Mutational analysis of a nanobody designed against YbaY

The target was lipoprotein YbaY from Saezia sanguinis: MMKKLLGLFFVALFMSACGTMSQNSTLSGEVYYNDRSALPMGATLTVTLMDESDNRDVSTALSHASYEIKHQVPLPFVLSYDSTKLRAGNTYVLDAKIEYQGKLLYATRERAKVNLDGGSKTGIRVEVVKVY

The starting nanobody, numbered sequentially rather than by an antibody scheme, was: DVQLVESGGGSVQAGGSLRLSCAASGRTDSIDTMAWFRQAPGKEREFVVAIRLPFGSTSYADSVKGRFTISVDNAKDTVYLQMNSLKPEDTAVYYCAARDRRSFGGLNYDYWGLGTQVTVSS

Here is the predicted structure of the unmutated complex.
Amino acid sequence: MMKKLLGLFFVALFMSACGTMSQNSTLSGEVYYNDRSALPMGATLTVTLMDESDNRDVSTALSHASYEIKHQVPLPFVLSYDSTKLRAGNTYVLDAKIEYQGKLLYATRERAKVNLDGGSKTGIRVEVVKVY
Amino acid sequence: DVQLVESGGGSVQAGGSLRLSCAASGRTDSIDTMAWFRQAPGKEREFVVAIRLPFGSTSYADSVKGRFTISVDNAKDTVYLQMNSLKPEDTAVYYCAARDRRSFGGLNYDYWGLGTQVTVSS
């Protein structure tokens, strides 16, 4: 009898938590490189959304996502971020890295600026270049 | 773990130059950013300059642009800060900092040195 009451109590708590969500937004696109090398399977893509406008820090990560690579470039990504944490006038950028077994294979040379205030948030293309 | 050791601090008259060094040791192959911060007496720590690795792109605080230059030696284990045209306002403890590319929980740098004092007299 007590176990049935605990089950109902957990369901109620779960439903209450849904009413307190922050404002999440999404950003999506593809990572690519222009050379003809294939990526090893089991490599990892990491894409990071950063705030670059604060002179106190070079960058502050707002969101990131990591993917085990199962296909060759272009590599799709989707980021979720809390839009209430954006600051007016700040510059937001995407950074991307491809690693294999702890070794950096590809990285962005220049982080890609993104317009999170009214700009397109889909179809964003991020170039990475080979690290040697 | 990464350890950062600053050196090259000292006293200099206004208009003079100093070169700070930051030697990194330990597991440095995953460091993607090296930076300098400073803290003057009675003030909060402030950003000075950073360099992103491996490609060497830089970002400078407005107060030091044109006077300070960050560079990395070929082995990428030592970062330098060339400070020219020094002003009394540059008086501070200067800290080296480093960010690990595999640390996503932090909003700031993962490793910090103990600092080196720079004093610029009028």

All structures and effects on binding described here were predicted by computation, not measured.

In round 1, the CDR3 mutations R101W+G106S+L107S were computed to be favorable. R101 had lain against target K97, E99 and L104, forming a salt bridge with E99 and a hydrogen bond to the G102 backbone. Tryptophan gave up those polar bonds and rested on target T46, K97 and E99, suggesting that a broad ring could substitute for charge pairing. Neither serine made much contact, but no mutation could be credited alone. The triple mutant became the incumbent, the best design so far.

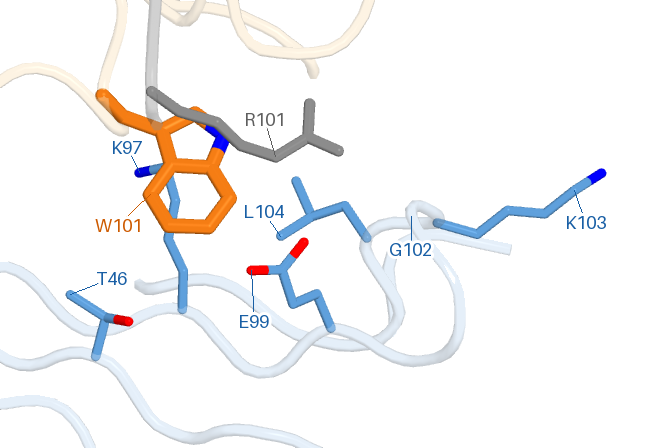
R101W beside target T46, K97, E99 and L104, with the old side chain in gray, the new one in orange and target residues in blue. Only one of the repeated predictions is pictured each time, with dashes for its possible hydrogen bonds; only those that persist from model to model count as bonds in the text.

Round 2 tried D32T+R99Y+F104Y, which ranked far lower. In CDR1, threonine lost the salt bridge from D32 to target K97. In CDR3, Y99 touched target V58 instead of M50, while Y104 kept the phenylalanine's contacts with T46 and H64. The lost salt bridge may have contributed, although the pose also shifted.

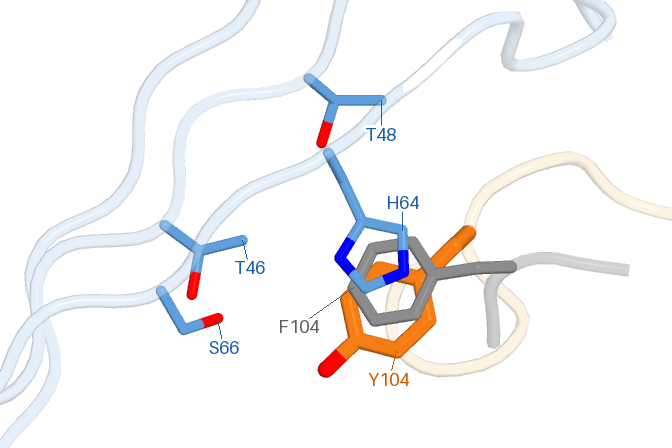
F104Y with target T46, T48, H64 and S66.

The calculation favored D32Y+P54V+S57D in round 3. Y32 replaced the salt bridge with packing against target K97 and L104, and in CDR2, V54 kept the proline's contact with V131. Binder position 57, previously without a steady partner, now formed a salt bridge to target R56. The pose shifted, bringing framework F47 against target D57 and V58 and moving binder R52 away from the like-charged R111. The new ion pair was a plausible contributor, and all three mutations were carried forward.

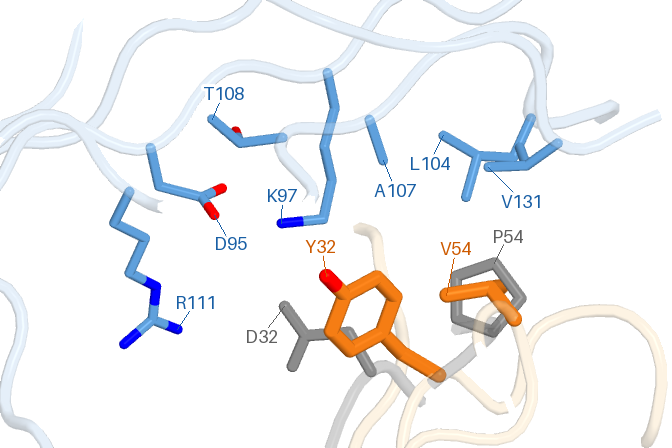
D32Y and P54V with target D95, K97, L104 and V131.

In round 4, F55P was strongly disfavored, and no reliable complex was predicted. F55 of CDR2 had rested on a patch formed by target A107, T108, R109, V129 and V131. Proline probably could not cover this surface and may also have distorted the loop.

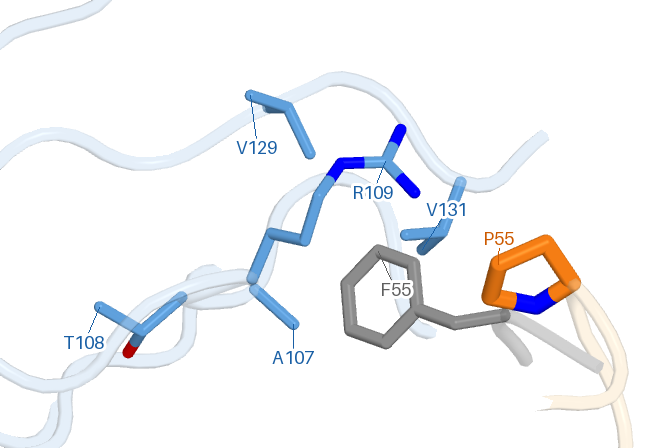
F55P laid onto the earlier design's pose, with target A107, T108, R109, V129 and V131.

Y109D, in round 5, ranked worse. This CDR3 tyrosine had hydrogen-bonded to the backbone of target D57, whereas aspartate found no lasting partner, and binder F47 also lost its contact with D57. The shorter side chain presumably could not reach the target loop.

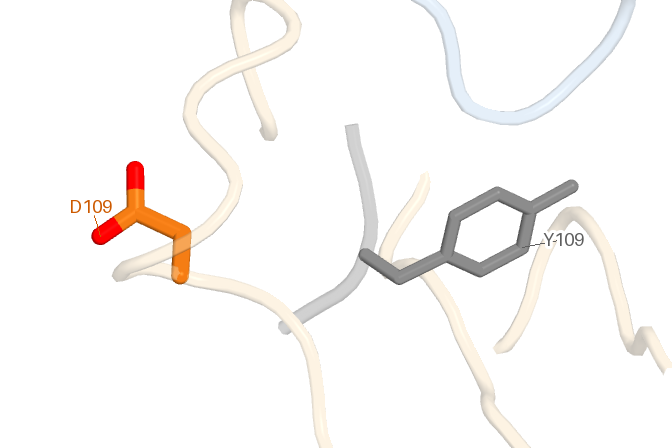
Y109D, with the old binder laid onto the new pose.

Round 6 combined Y32S+F55Y+N108R and was computed to be highly unfavorable. With no dependable pose, only the old contacts offered clues. Serine removed the ring lying on target K97 and L104, and Y55 added a hydroxyl at the partly hydrophobic patch around V129 and V131. Binder N108 had made no steady contact. Any of the three could have been responsible.

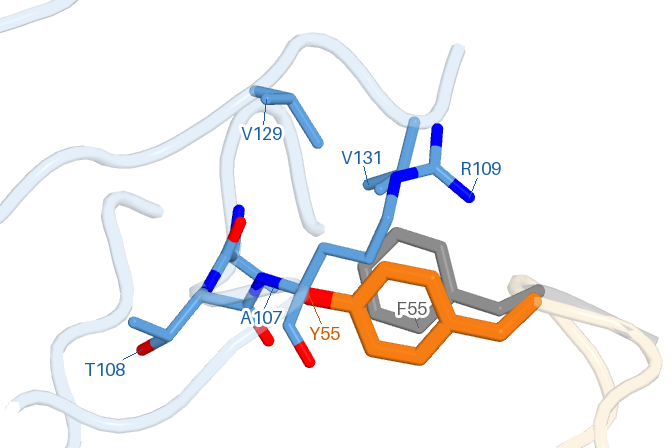
F55Y laid onto the earlier design's pose, with target A107, T108, R109, V129 and V131.

In round 7, Y32E+W101R+F104G ranked below the incumbent. E32 formed a salt bridge with target K97 and R101 regained its bridge to E99, but the rings they replaced were gone, including a tryptophan that by now extended from K97 and E99 across target G102, K103 and L104. G104 only grazed H64, where phenylalanine had packed on both T46 and H64. The ion pairs apparently did not make up for losing three aromatic side chains.

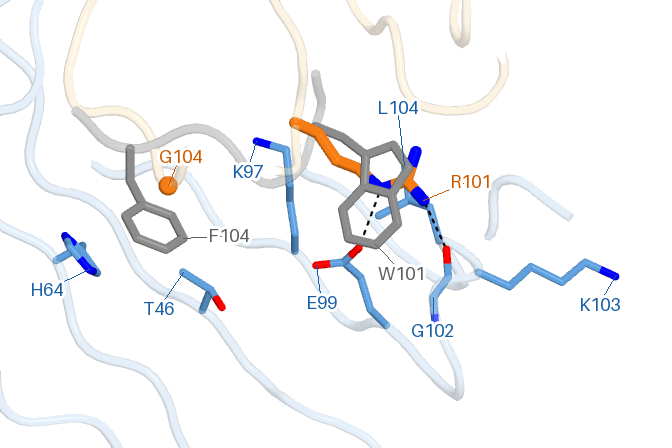
W101R and F104G with target T46, H64, K97, E99 and L104.

Y32E+W101F+S106G left the ranking essentially unchanged in round 8. E32 again paired with target K97, though close to the like-charged D95. F101 kept most of the tryptophan's contacts, and binder position 106 remained marginal. The contrast with round 7 suggested that glutamate at 32 was tolerable when the rings at 101 and 104 were present. The incumbent was retained.

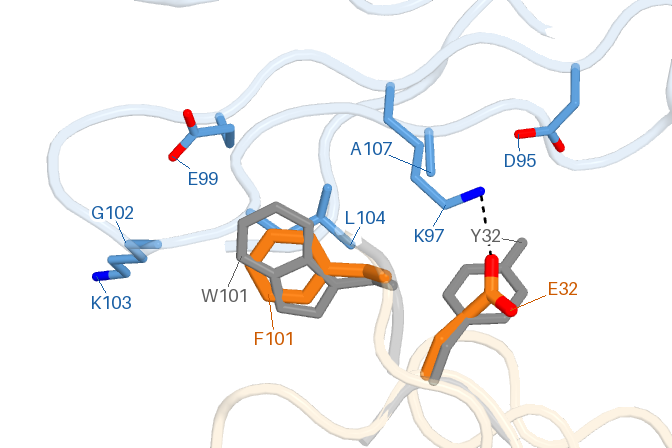
W101F and Y32E with target D95, K97, E99, K103 and L104.

Round 9 introduced F104L alone, and it ranked higher. The leucine left the phenylalanine's site on target T46 and H64 and packed on K97, displacing binder Y32 from that residue. The backbones of binder W101 and R102 gained hydrogen bonds to K97, and binder R99 moved away from target R111. A smaller hydrophobic side chain may have let CDR3 settle more closely. F104L joined the incumbent.

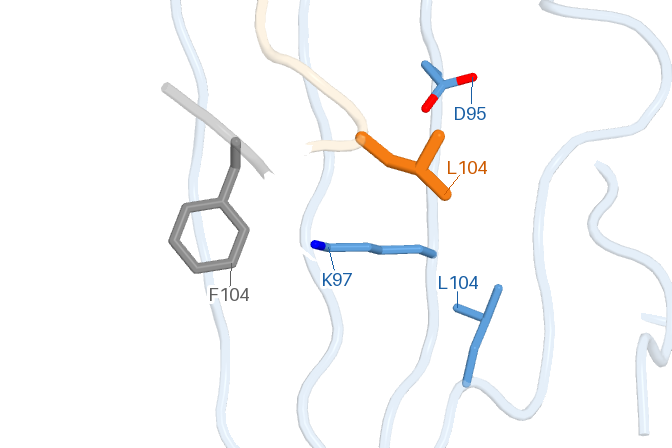
F104L with target D95, K97 and L104, the old binder laid onto the new pose.

The calculation strongly disfavored A50L+R52Y+W101L in round 10 and gave no credible pose. In CDR2, A50 had sat against target D57, perhaps leaving little room for leucine, while R52 had hydrogen-bonded to the backbones of target T108 and R109. Leucine at 101 also removed the ring covering target E99 and G102 to L104. These effects could not be separated.

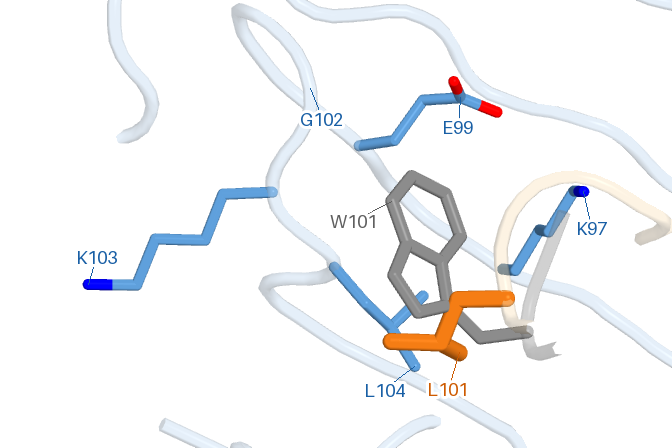
W101L laid onto the earlier design's pose, with target K97, E99, G102, K103 and L104.

In round 11, T58A+W101F ranked better. Binder position 58 only brushed target R56 before and after. F101 lost the backbone hydrogen bond to target K97 and the contact with K103, but packed on K97, E99, G102 and L104. Binder Y32 returned to K97, binder L104 moved to H64, and the backbone of binder D57 gained a hydrogen bond to R56. The benefit may have come from this rearrangement, and both mutations were kept.

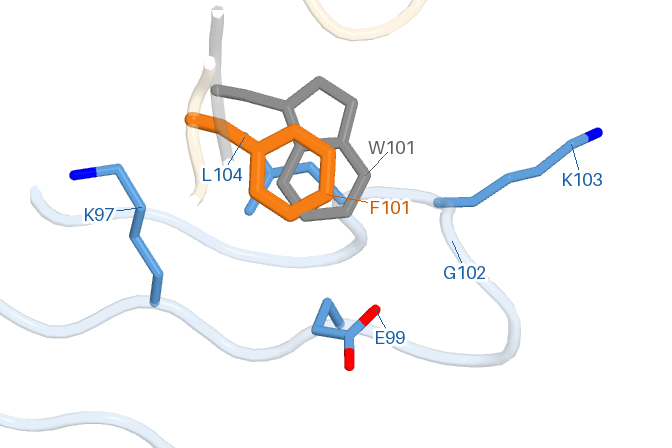
W101F with target K97, E99, G102, K103 and L104.

V54M+S107V, tested in round 12, ranked much worse. Methionine added target L104 to the valine's contact with V131, while V107 packed on T60 but lost the serine's backbone hydrogen bond with target S59. Binder Y32 and F101 no longer packed on K97, and binder L104 left H64. The added bulk seemed to disturb the existing fit.

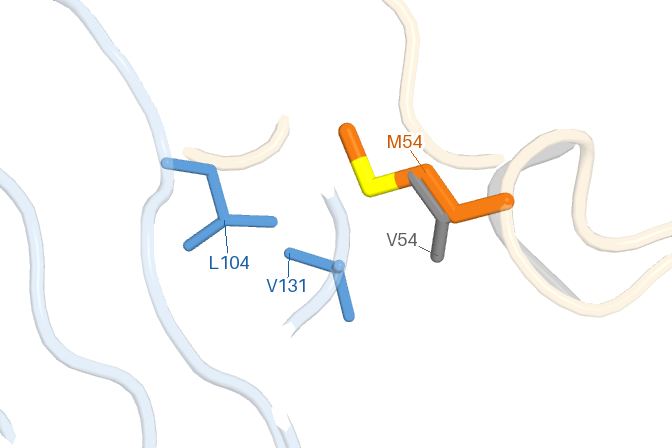
V54M with target L104 and V131.

In round 13, D57E was computed to be very unfavorable. The aspartate had held target R56 through a salt bridge and a backbone hydrogen bond. Glutamate, one methylene longer, paired instead with target R109, close to the like-charged E110. Binder R52 also came off R56, and F47 lost N55 and V58. With the charge unchanged, side-chain length appeared to matter for holding this target loop.

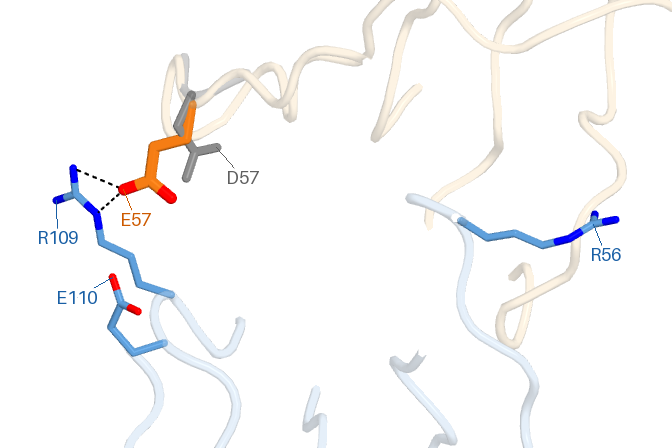
D57E with target R56, R109 and E110.

Round 14 brought F55Y+D57Y+S59A, which ranked far below the incumbent and yielded no trustworthy pose. These CDR2 mutations placed a hydroxyl at the V129 and V131 patch, removed the charge that paired with target R56, and deleted the serine hydroxyl at a position that had hydrogen-bonded to target N55 and D57. F55Y was shared with round 6 but was not isolated in either case.

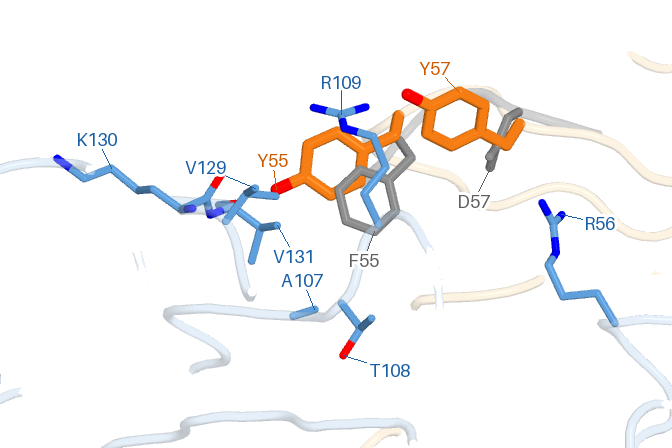
F55Y and D57Y laid onto the earlier design's pose, with target R56, R109, V129 and V131.

F55M+F101P+R102Y was heavily disfavored in round 15. Methionine kept only target R109 and V131 from the F55 patch, and proline abandoned the surface from K97 to L104, barely reaching M50 and A61. Y102, replacing an arginine with little contact, packed on target M50, D95 and K97 and hydrogen-bonded to D95. In the shifted pose, these gains apparently could not offset the loss of both phenylalanines.

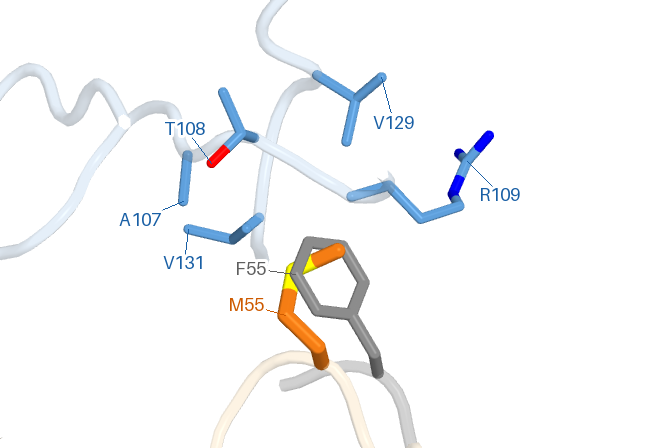
F55M with target A107, T108, R109, V129 and V131.

In round 16, Y32L+F101D ranked far lower, with no convincing complex. Both rings that had lain on target K97 and L104 were removed. Aspartate at 101 would also have brought a negative charge near target E99, a possible source of repulsion.

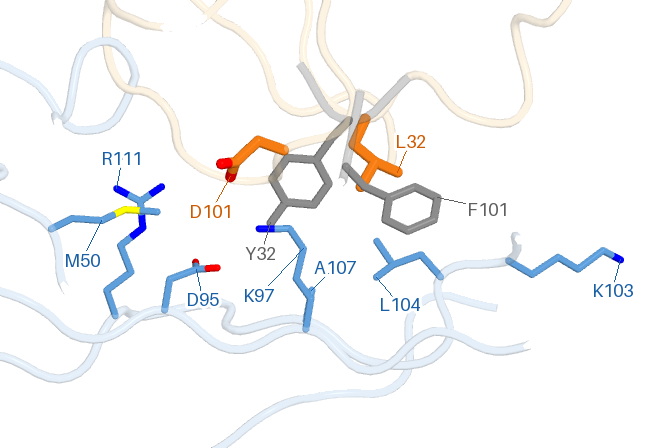
F101D and Y32L laid onto the earlier design's pose, with target D95, K97, K103 and L104.

Y109T was computed to be unfavorable in round 17. Like aspartate in round 5, threonine lost the hydrogen bond to the backbone of target D57, and binder R52 again moved from R56 toward R111. A similar result with a neutral residue pointed to the loss of tyrosine's reach and bulk, rather than charge alone.

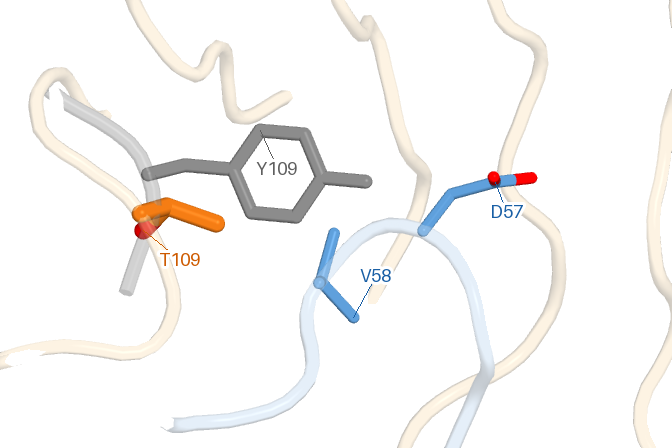
Y109T with target D57 and V58.

Round 18 tested Y32E+D57R+S106G, which the calculation strongly disfavored. E32 traded packing for a salt bridge with target K97. G106 kept its backbone hydrogen bond with target S59 but lost the serine's contact with target D57. R57 left target R56 to bond with the R109 backbone and E110. Since Y32E and S106G had been tolerated in round 8, albeit in a different background, the charge reversal was the likeliest cause.

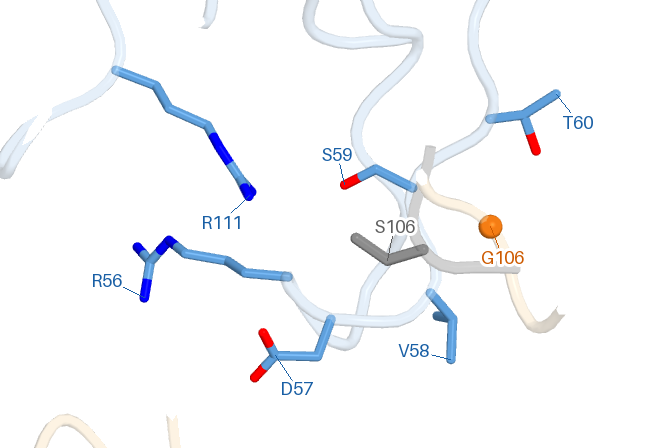
S106G with target R56, D57, V58, S59 and T60.

The best design was therefore that of round 11, carrying D32Y+P54V+S57D+T58A+R101F+F104L+G106S+L107S. It ranked far above the starting nanobody, and its interface was predicted with confidence.

Its sequence was: DVQLVESGGGSVQAGGSLRLSCAASGRTDSIYTMAWFRQAPGKEREFVVAIRLVFGDASYADSVKGRFTISVDNAKDTVYLQMNSLKPEDTAVYYCAARDFRSLGSSNYDYWGLGTQVTVSS

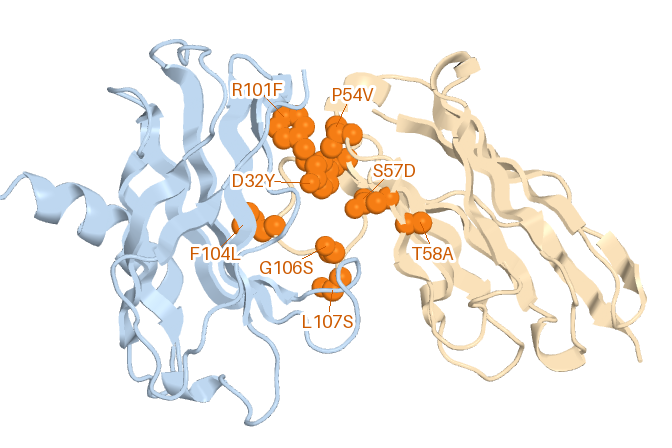
The whole final complex, with the target in pale blue, the binder in pale orange and side chains differing from the start as orange spheres.

Overall, the predictions favored a binder that covered two target patches with rings and held a polar loop. The patch formed by target A107 to R109, V129 and V131 suited phenylalanine at binder position 55, with a compact valine at 54. The surface around target K97, E99 and L104 suited an aromatic residue at 101, accompanied by tyrosine at 32, although glutamate there could be tolerated. Leucine was preferred to phenylalanine at binder position 104, near H64. The target loop from N55 to S59 was best served by aspartate at binder position 57, paired with R56, and tyrosine at 109, bonded to its backbone. Binder F47, R52 and serines 59, 106 and 107 supported this arrangement, though none was tested alone.

The clearest changes to avoid were proline at binder position 55, glutamate at 57 and the short aspartate or threonine at 109. Combinations that removed the ring at 101, otherwise altered F55 or D57, or enlarged 54 and 107 were also disfavored. New salt bridges did not rescue variants that gave up the aromatic packing or the pairing with target R56.